Client: My target is a Bet v I/major latex protein domain-containing protein from Ranunculaceae: MATETSKLEIAKEVKCSPHKFYEMIKYTLHHLPTVCPELVPGADIIEGDGESVGTVRLWKYVIPGTTEILEGKEKTEVIDDENMLLVLDIYEGDHTDRYARFVIKIQVIPKGEGSLVKVTLEYGKAKEGVSDPHHYMDLFAKITDKLEAHLIAQA

My starting minibinder is: GEEQRKLDDAIEAEFRGQEAPIWLPMVANHEEYEAVAARHAEAGGEEAERLAARMAEHRGRWDEMLGKVLVVHRKFRKHKRRRKEREEAEQ

The predicted pose of the binder on its target:
């Protein structure tokens, strides 16, 4: 019954302006297939404008070290410009075989000349024997690295 | 039941066996694209033009192979949806 919620978090220092990194993830998530197609072969806006709370996206993604294209539907729940925070609810998809709650929080925090990018995954386990989703955290870390490289190359 | 579950598992394994031989070369092709792009960023003149042409070739191969793997993927998604509907109806 009880929907116990667990949390995993990574924090990566990136050599990018906080504002520029935040604007990139706020406005251009649907371009991830251009930035890192080998991790995210698809990202389609299926509801909303891509820039507002309530935007729904269909994601196609591949966990590092595997070859299966997985799907997830994501809804943007929070856009907090003051704190440079996005909250994405992955409410449907292949992860639901193992996880009930699946909420990604991305926050960009100024640090020196660059940024600290925090990615938090809040999740519940859908059944007994399910491992913690470190493989998803690995994916998020690699996507963050690709986004950093992309933004630096544009400078 | 167990018989249907075993059949469903075998079908899903077959789809994964079809995806990997397409997907893995796609990833290798993209890694080559990235290597060429890095050289292109430092090049000029005729070298830059040759590298740009190679980048376009790698991008074209990606698009072509993506089309092929997505055909397999769509069939797999259809099977998984039907399986989920059966399993929910049995509850």
């Amino acid at each position: 019954m009880a929907t116990e919620t667990s949390k995993l978090e990574i924090a990566k220092e990136v050599k990018c302006s906080p504002h520029k990194f935040y604007e990139m993830i706020k406005y251009t998530l649907h371009h991830l297939p251009t930035v890192c197609p080998e991790l995210v072969p698809g990202a389609d806006i299926i509801e909303g404008d891509g820039e507002s709370v309530g935007t729904v996206r269909l994601w196609k993604y591949v966990i590092p070290g595997t070859t299966e294209i997985l799907e997830g539907k994501e809804k943007t729940e929070v856009i907090d410009d003051e704190n440079m925070l996005l909250v994405l609810d992955i409410y449907e998809g292949d992860h639901t075989d193992r996880y009930a709650r699946f909420v990604i929080k991305i926050q960009v925090i100024p640090k020196g000349e660059g940024s600290l990018v925090k990615v938090t995954l809040e999740y519940g386990k859908a059944k007994e024997g399910v491992s913690d989703p470190h493989h998803y955290m690995d994916l998020f870390a690699k996507i963050t690295d690709k986004l950093e490289a992309h933004l630096i190359a544009q400078a | 039941g167990e018989e249907q579950r075993k059949l469903d598992d075998a079908i899903e394994a077959e789809f994964r066996g079809q995806e990997a031989p397409i997907w893995l070369p796609m990833v290798a092709n993209h890694e080559e694209y990235e290597a060429v792009a890095a050289r292109h960023a430092e090049a000029g003149g005729e070298e830059a033009e040759r590298l740009a042409a190679r980048m376009a070739e790698h991008r074209g191969r990606w698009d072509e192979m993506l089309g092929k793997v997505l055909v397999v993927h769509r069939k797999f998604r259809k099977h998984k949806r039907r399986r989920k509907e059966r399993e929910e109806a049995e509850q």

How does it sit?

Consultant: All structures and outcomes here are computed predictions, untested by experiment. On the binder's first helix, Trp23 lies against target Glu38, Pro41, Val62, Thr67 and Ile69, all loop residues, while His30 hydrogen-bonds to target Glu38. The second helix runs from target Pro37 to an acidic patch of Glu68, Glu71 and Asp94.

Client: The first step changes alanine 20, which rests on target Thr67, to asparagine. Could that weaken the predicted interaction?

Consultant: Yes, it likely weakens it greatly. No reliable binding pose emerges, perhaps because only a small side chain fits against this loop.

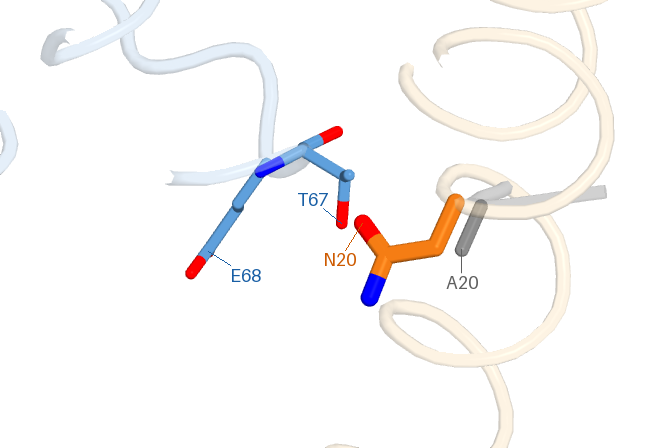
Alanine 20 (gray) to asparagine (orange), overlaid on the earlier pose, with target Thr67 and Glu68 in blue. These views use one predicted model apiece and draw its polar contacts as dashes; a bond that most other predictions lack is treated as absent in the text.

Client: Glutamate 19 grazes target Thr67, Glu68 and Ile69. Is glutamate 19 to aspartate predicted to gain or lose affinity?

Consultant: Likely to lose a great deal, and the binder's placement becomes uncertain. The charge is unchanged, so aspartate's shorter reach or poorer helix formation may be responsible.

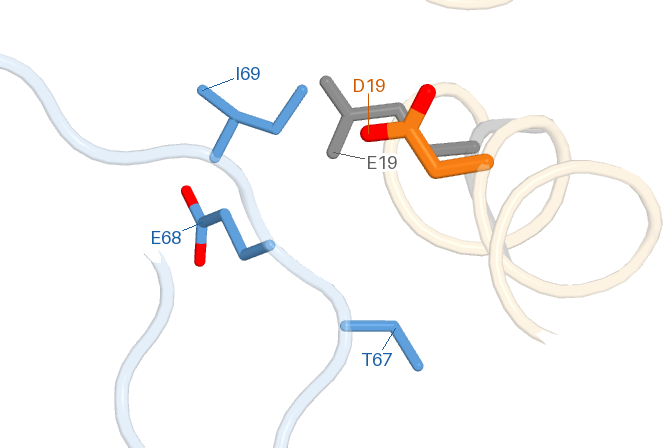
Glutamate 19 to aspartate, with target Thr67, Glu68 and Ile69.

Client: Would arginine 16 to isoleucine plus leucine 70 to valine be expected to raise or lower binding? The originals touch target Glu68 and Lys60, respectively.

Consultant: Lower it sharply, most likely, with no dependable contacts to inspect. Both replacements branch near the backbone, which helices tend to dislike, but either could be the cause.

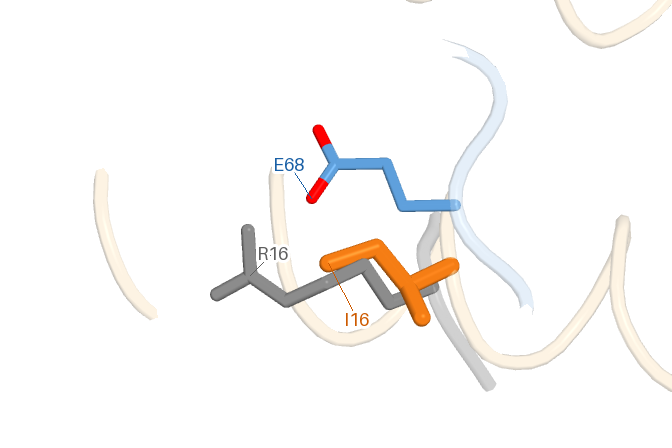
Arginine 16 to isoleucine, with target Glu68.

Client: Arginine 77 forms salt bridges with target Glu71 and Asp94. Could arginine 77 to asparagine weaken the modelled interaction?

Consultant: Yes, a large loss is predicted, with no settled pose. A short, neutral amide presumably cannot replace those bridges.

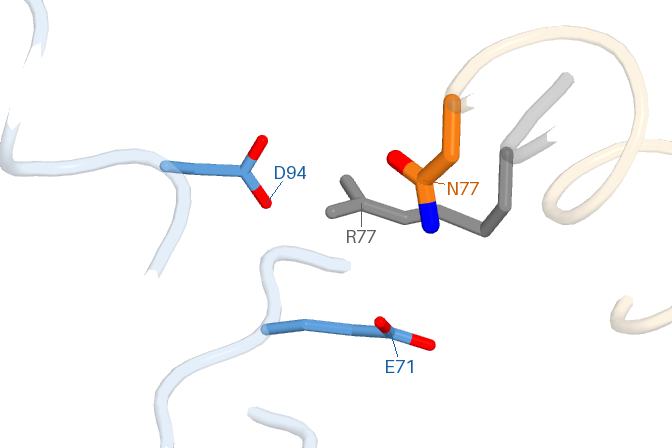
Arginine 77 to asparagine, with target Glu71 and Asp94.

Client: Assess alanine 20 to phenylalanine with arginine 59 to phenylalanine. The alanine meets target Thr67, and the arginine skims target Thr34 and Pro37.

Consultant: Likely to lose much affinity. The docking is unresolved. Crowding at position 20 would fit the asparagine result, though the other substitution may contribute.

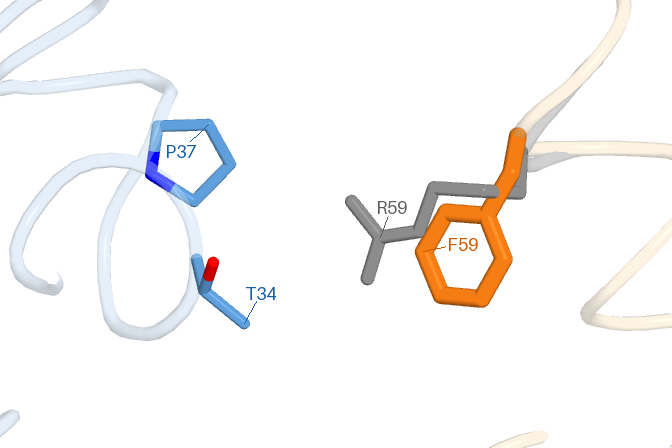
Arginine 59 to phenylalanine, overlaid on the earlier pose, with target Thr34 and Pro37.

Client: Glutamate 34 pairs with target Lys146 but sits near the like-charged target Glu38. Would glutamate 34 to tryptophan be expected to raise or lower binding?

Consultant: Most likely lower it substantially, leaving no convincing pose. Losing the salt bridge and adding bulk may outweigh any relief from repulsion.

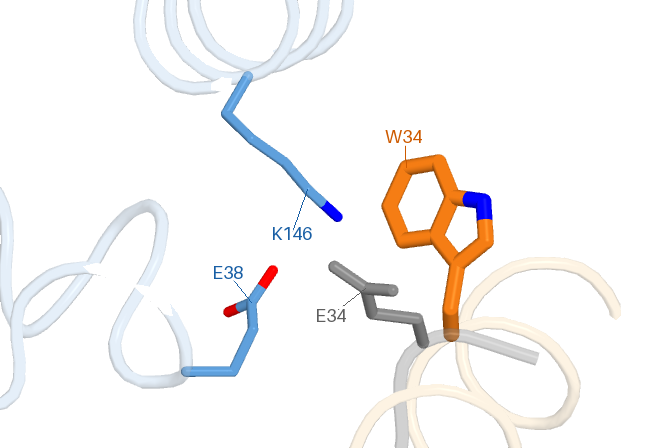
Glutamate 34 to tryptophan, overlaid on the earlier pose, with target Glu38 and Lys146.

Client: Could histidine 58 to phenylalanine with arginine 77 to lysine weaken predicted binding? The histidine has no lasting target contact, while the arginine bridges target Glu71 and Asp94.

Consultant: Yes, probably severely, and the new contacts are unclear. Lysine keeps the charge but may not span both acids as arginine's broad tip does. An effect from position 58 remains possible.

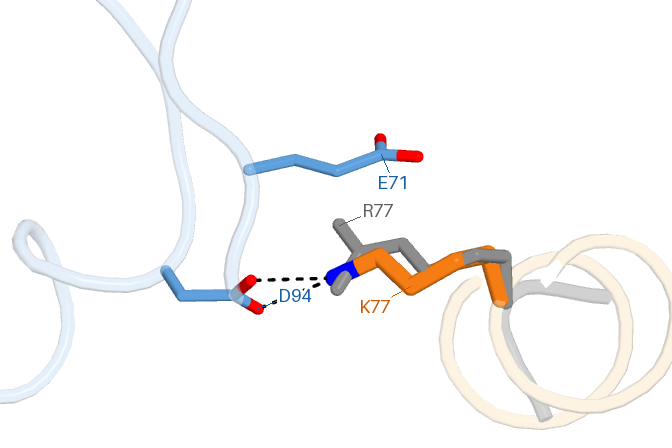
Arginine 77 to lysine, with target Glu71 and Asp94.

Client: Assess arginine 16 to lysine with histidine 73 to tryptophan. The arginine touches target Glu68, while the histidine lies against target Lys60, Ile69 and Glu71, hydrogen-bonding to the last.

Consultant: Likely to lose affinity heavily, with no trustworthy pose. Tryptophan may be too large there, although this step cannot separate the substitutions.

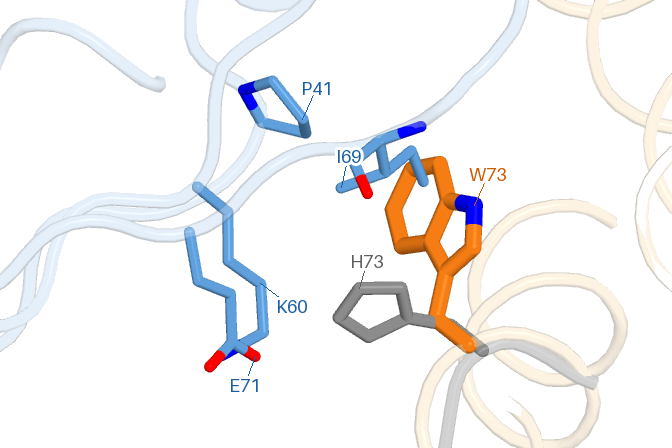
Histidine 73 to tryptophan, overlaid on the earlier pose, with target Pro41, Lys60, Ile69 and Glu71.

Client: Is glutamate 34 to arginine, reversing the charge beside target Glu38 and Lys146, predicted to raise or lower binding?

Consultant: Lower it markedly, most likely. The binder finds no clear placement. Alongside the tryptophan result at 34, this suggests that pairing with Lys146 matters more than avoiding Glu38.

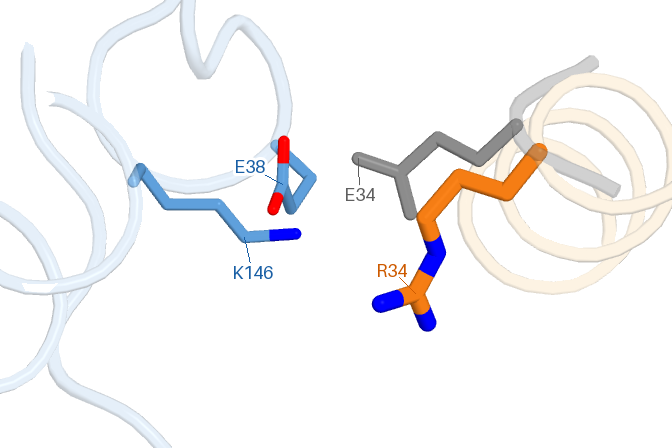
Glutamate 34 to arginine, overlaid on the earlier pose, with target Glu38 and Lys146.

Client: Could leucine 66 to phenylalanine with arginine 77 to tyrosine weaken modelled binding? The leucine brushes target Pro41, and the arginine pairs with target Glu71 and Asp94.

Consultant: Yes, a steep drop is expected, without a reliable pose. Lost salt bridges are again plausible, though extra bulk at 66 could also hurt.

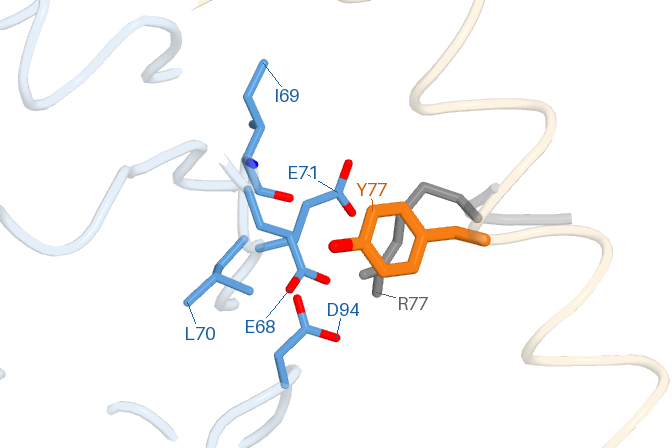
Arginine 77 to tyrosine, overlaid on the earlier pose, with target residues including Glu68, Glu71 and Asp94.

Client: Assess glutamate 34 to glutamine with lysine 80 to tyrosine. The glutamate pairs with target Lys146, the lysine with target Glu68 and Asp94.

Consultant: Likely a major loss of affinity, with the arrangement left uncertain. Both substitutions remove charges used in salt bridges, so either might explain it.

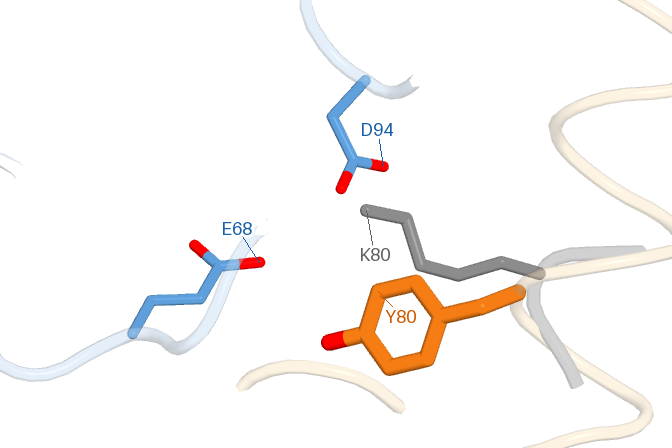
Lysine 80 to tyrosine, overlaid on the earlier pose, with target Glu68 and Asp94.

Client: Would valine 69 to phenylalanine with histidine 73 to arginine be expected to raise or lower binding? Both originals touch target Ile69, and the histidine hydrogen-bonds to target Glu71.

Consultant: Most likely lower it greatly. No pose is dependable. Arginine's charge could suit Glu71, but either larger side chain may crowd this spot.

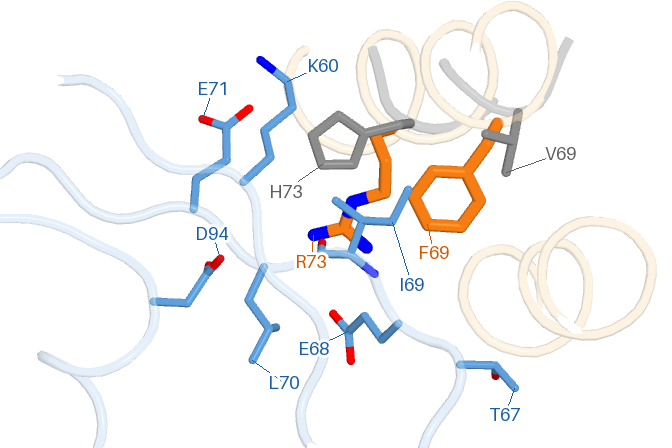
Histidine 73 to arginine and valine 69 to phenylalanine, overlaid on the earlier pose, with target residues including Lys60, Ile69 and Glu71.

Client: Isoleucine 11 makes no consistent target contact. Could isoleucine 11 to threonine weaken the predicted interaction?

Consultant: Unlikely; it should strengthen it, and this variant replaces the starting design as the current lead. Threonine makes no consistent contact either, so the contacts do not explain the gain.

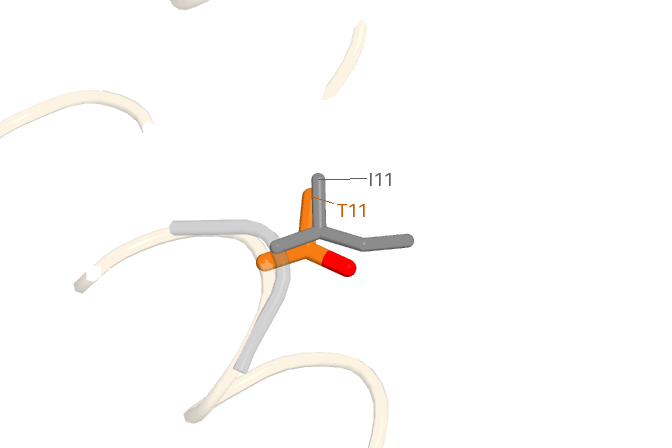
Isoleucine 11 to threonine, with no target residue near enough to show.

Client: On that lead, assess histidine 73 to tryptophan alone, replacing the ring that meets target Lys60, Ile69 and Glu71.

Consultant: Likely to lose much affinity, with no clear pose. This time the substitution is isolated, suggesting that histidine's compact size, its hydrogen bond to Glu71, or both matter.

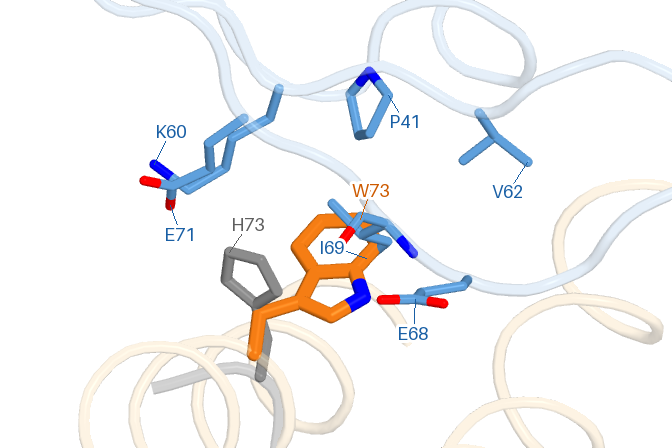
Histidine 73 to tryptophan, overlaid on the earlier pose, with target residues including Lys60, Ile69 and Glu71.

Client: Relative to the current lead, would glutamate 14 to methionine with glutamate 19 to glutamine be expected to raise or lower binding? The former has no persistent target contact, and the latter grazes target Thr67, Glu68 and Ile69.

Consultant: Raise it, most likely, so both join Thr11 in the current lead. Met14 has no persistent contact, and Gln19 grazes the same loop. Binder His73 gains a hydrogen bond to the backbone of target Ile69 and loses contact with target Lys60. Glutamine may ease repulsion from Glu68 while keeping the length aspartate lacked, but neither substitution can be credited alone.

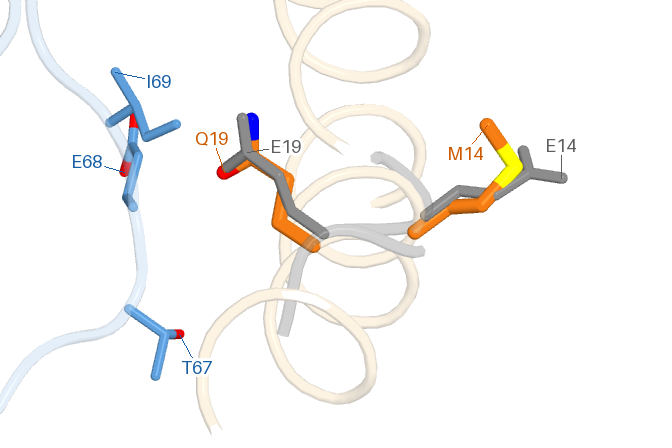
Glutamate 19 to glutamine and glutamate 14 to methionine, with target Thr67, Glu68 and Ile69.

Client: Binder Val69 rests against target Ile69. Could valine 69 to leucine weaken the computed interaction?

Consultant: Yes, it likely weakens it, so the current lead stays. Leucine still touches target Ile69, but binder Trp23 loses its contact with that residue, and binder His73 loses the backbone hydrogen bond. The longer side chain may nudge its neighbours apart.

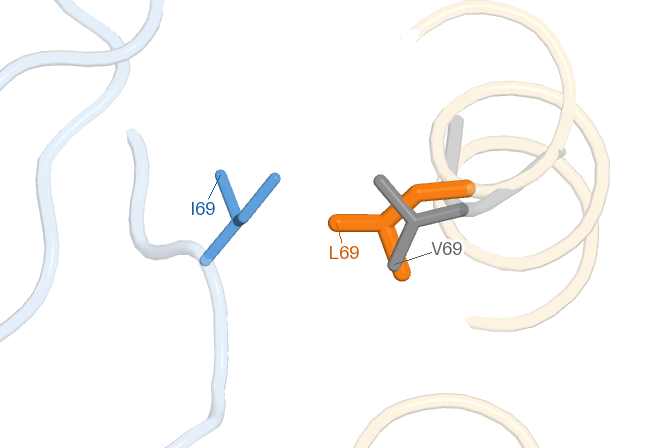
Valine 69 to leucine, with target Ile69.

Client: Which design is best overall?

Consultant: The one carrying Thr11, Met14 and Gln19, predicted to bind far better than the start: GEEQRKLDDATEAMFRGQQAPIWLPMVANHEEYEAVAARHAEAGGEEAERLAARMAEHRGRWDEMLGKVLVVHRKFRKHKRRRKEREEAEQ

Its interface is modelled with confidence and includes a salt bridge from binder Arg16 to target Glu68, with binder Val27 resting against target Glu38.

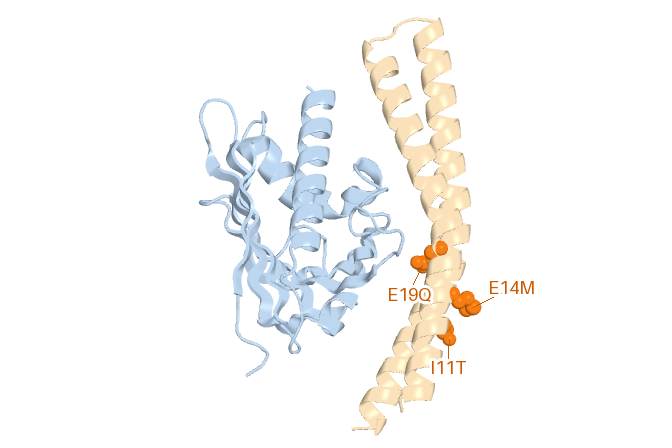
The final complex, with the target pale blue, the binder pale orange and side chains changed from the start as orange spheres.

Client: What does this target want from a binder?

Consultant: The predictions favor positive binder residues facing the acidic patch: Arg77 most clearly, and Arg16 and Lys80 on evidence from paired substitutions. They also favor an acid at binder position 34, opposite target Lys146. Around target Thr67 to Glu71, they prefer the binder's small Ala20, compact Val69 and hydrogen-bonding His73. Binder Trp23, Leu24, His30, Trp62 and Phe76 supply aromatic or nonpolar packing, though no step varies them.

At the margins, they favor Thr11, and Met14 together with Gln19. They argue against enlarging positions 20, 69 or 73, putting aspartate at 19, or giving up the salt bridges.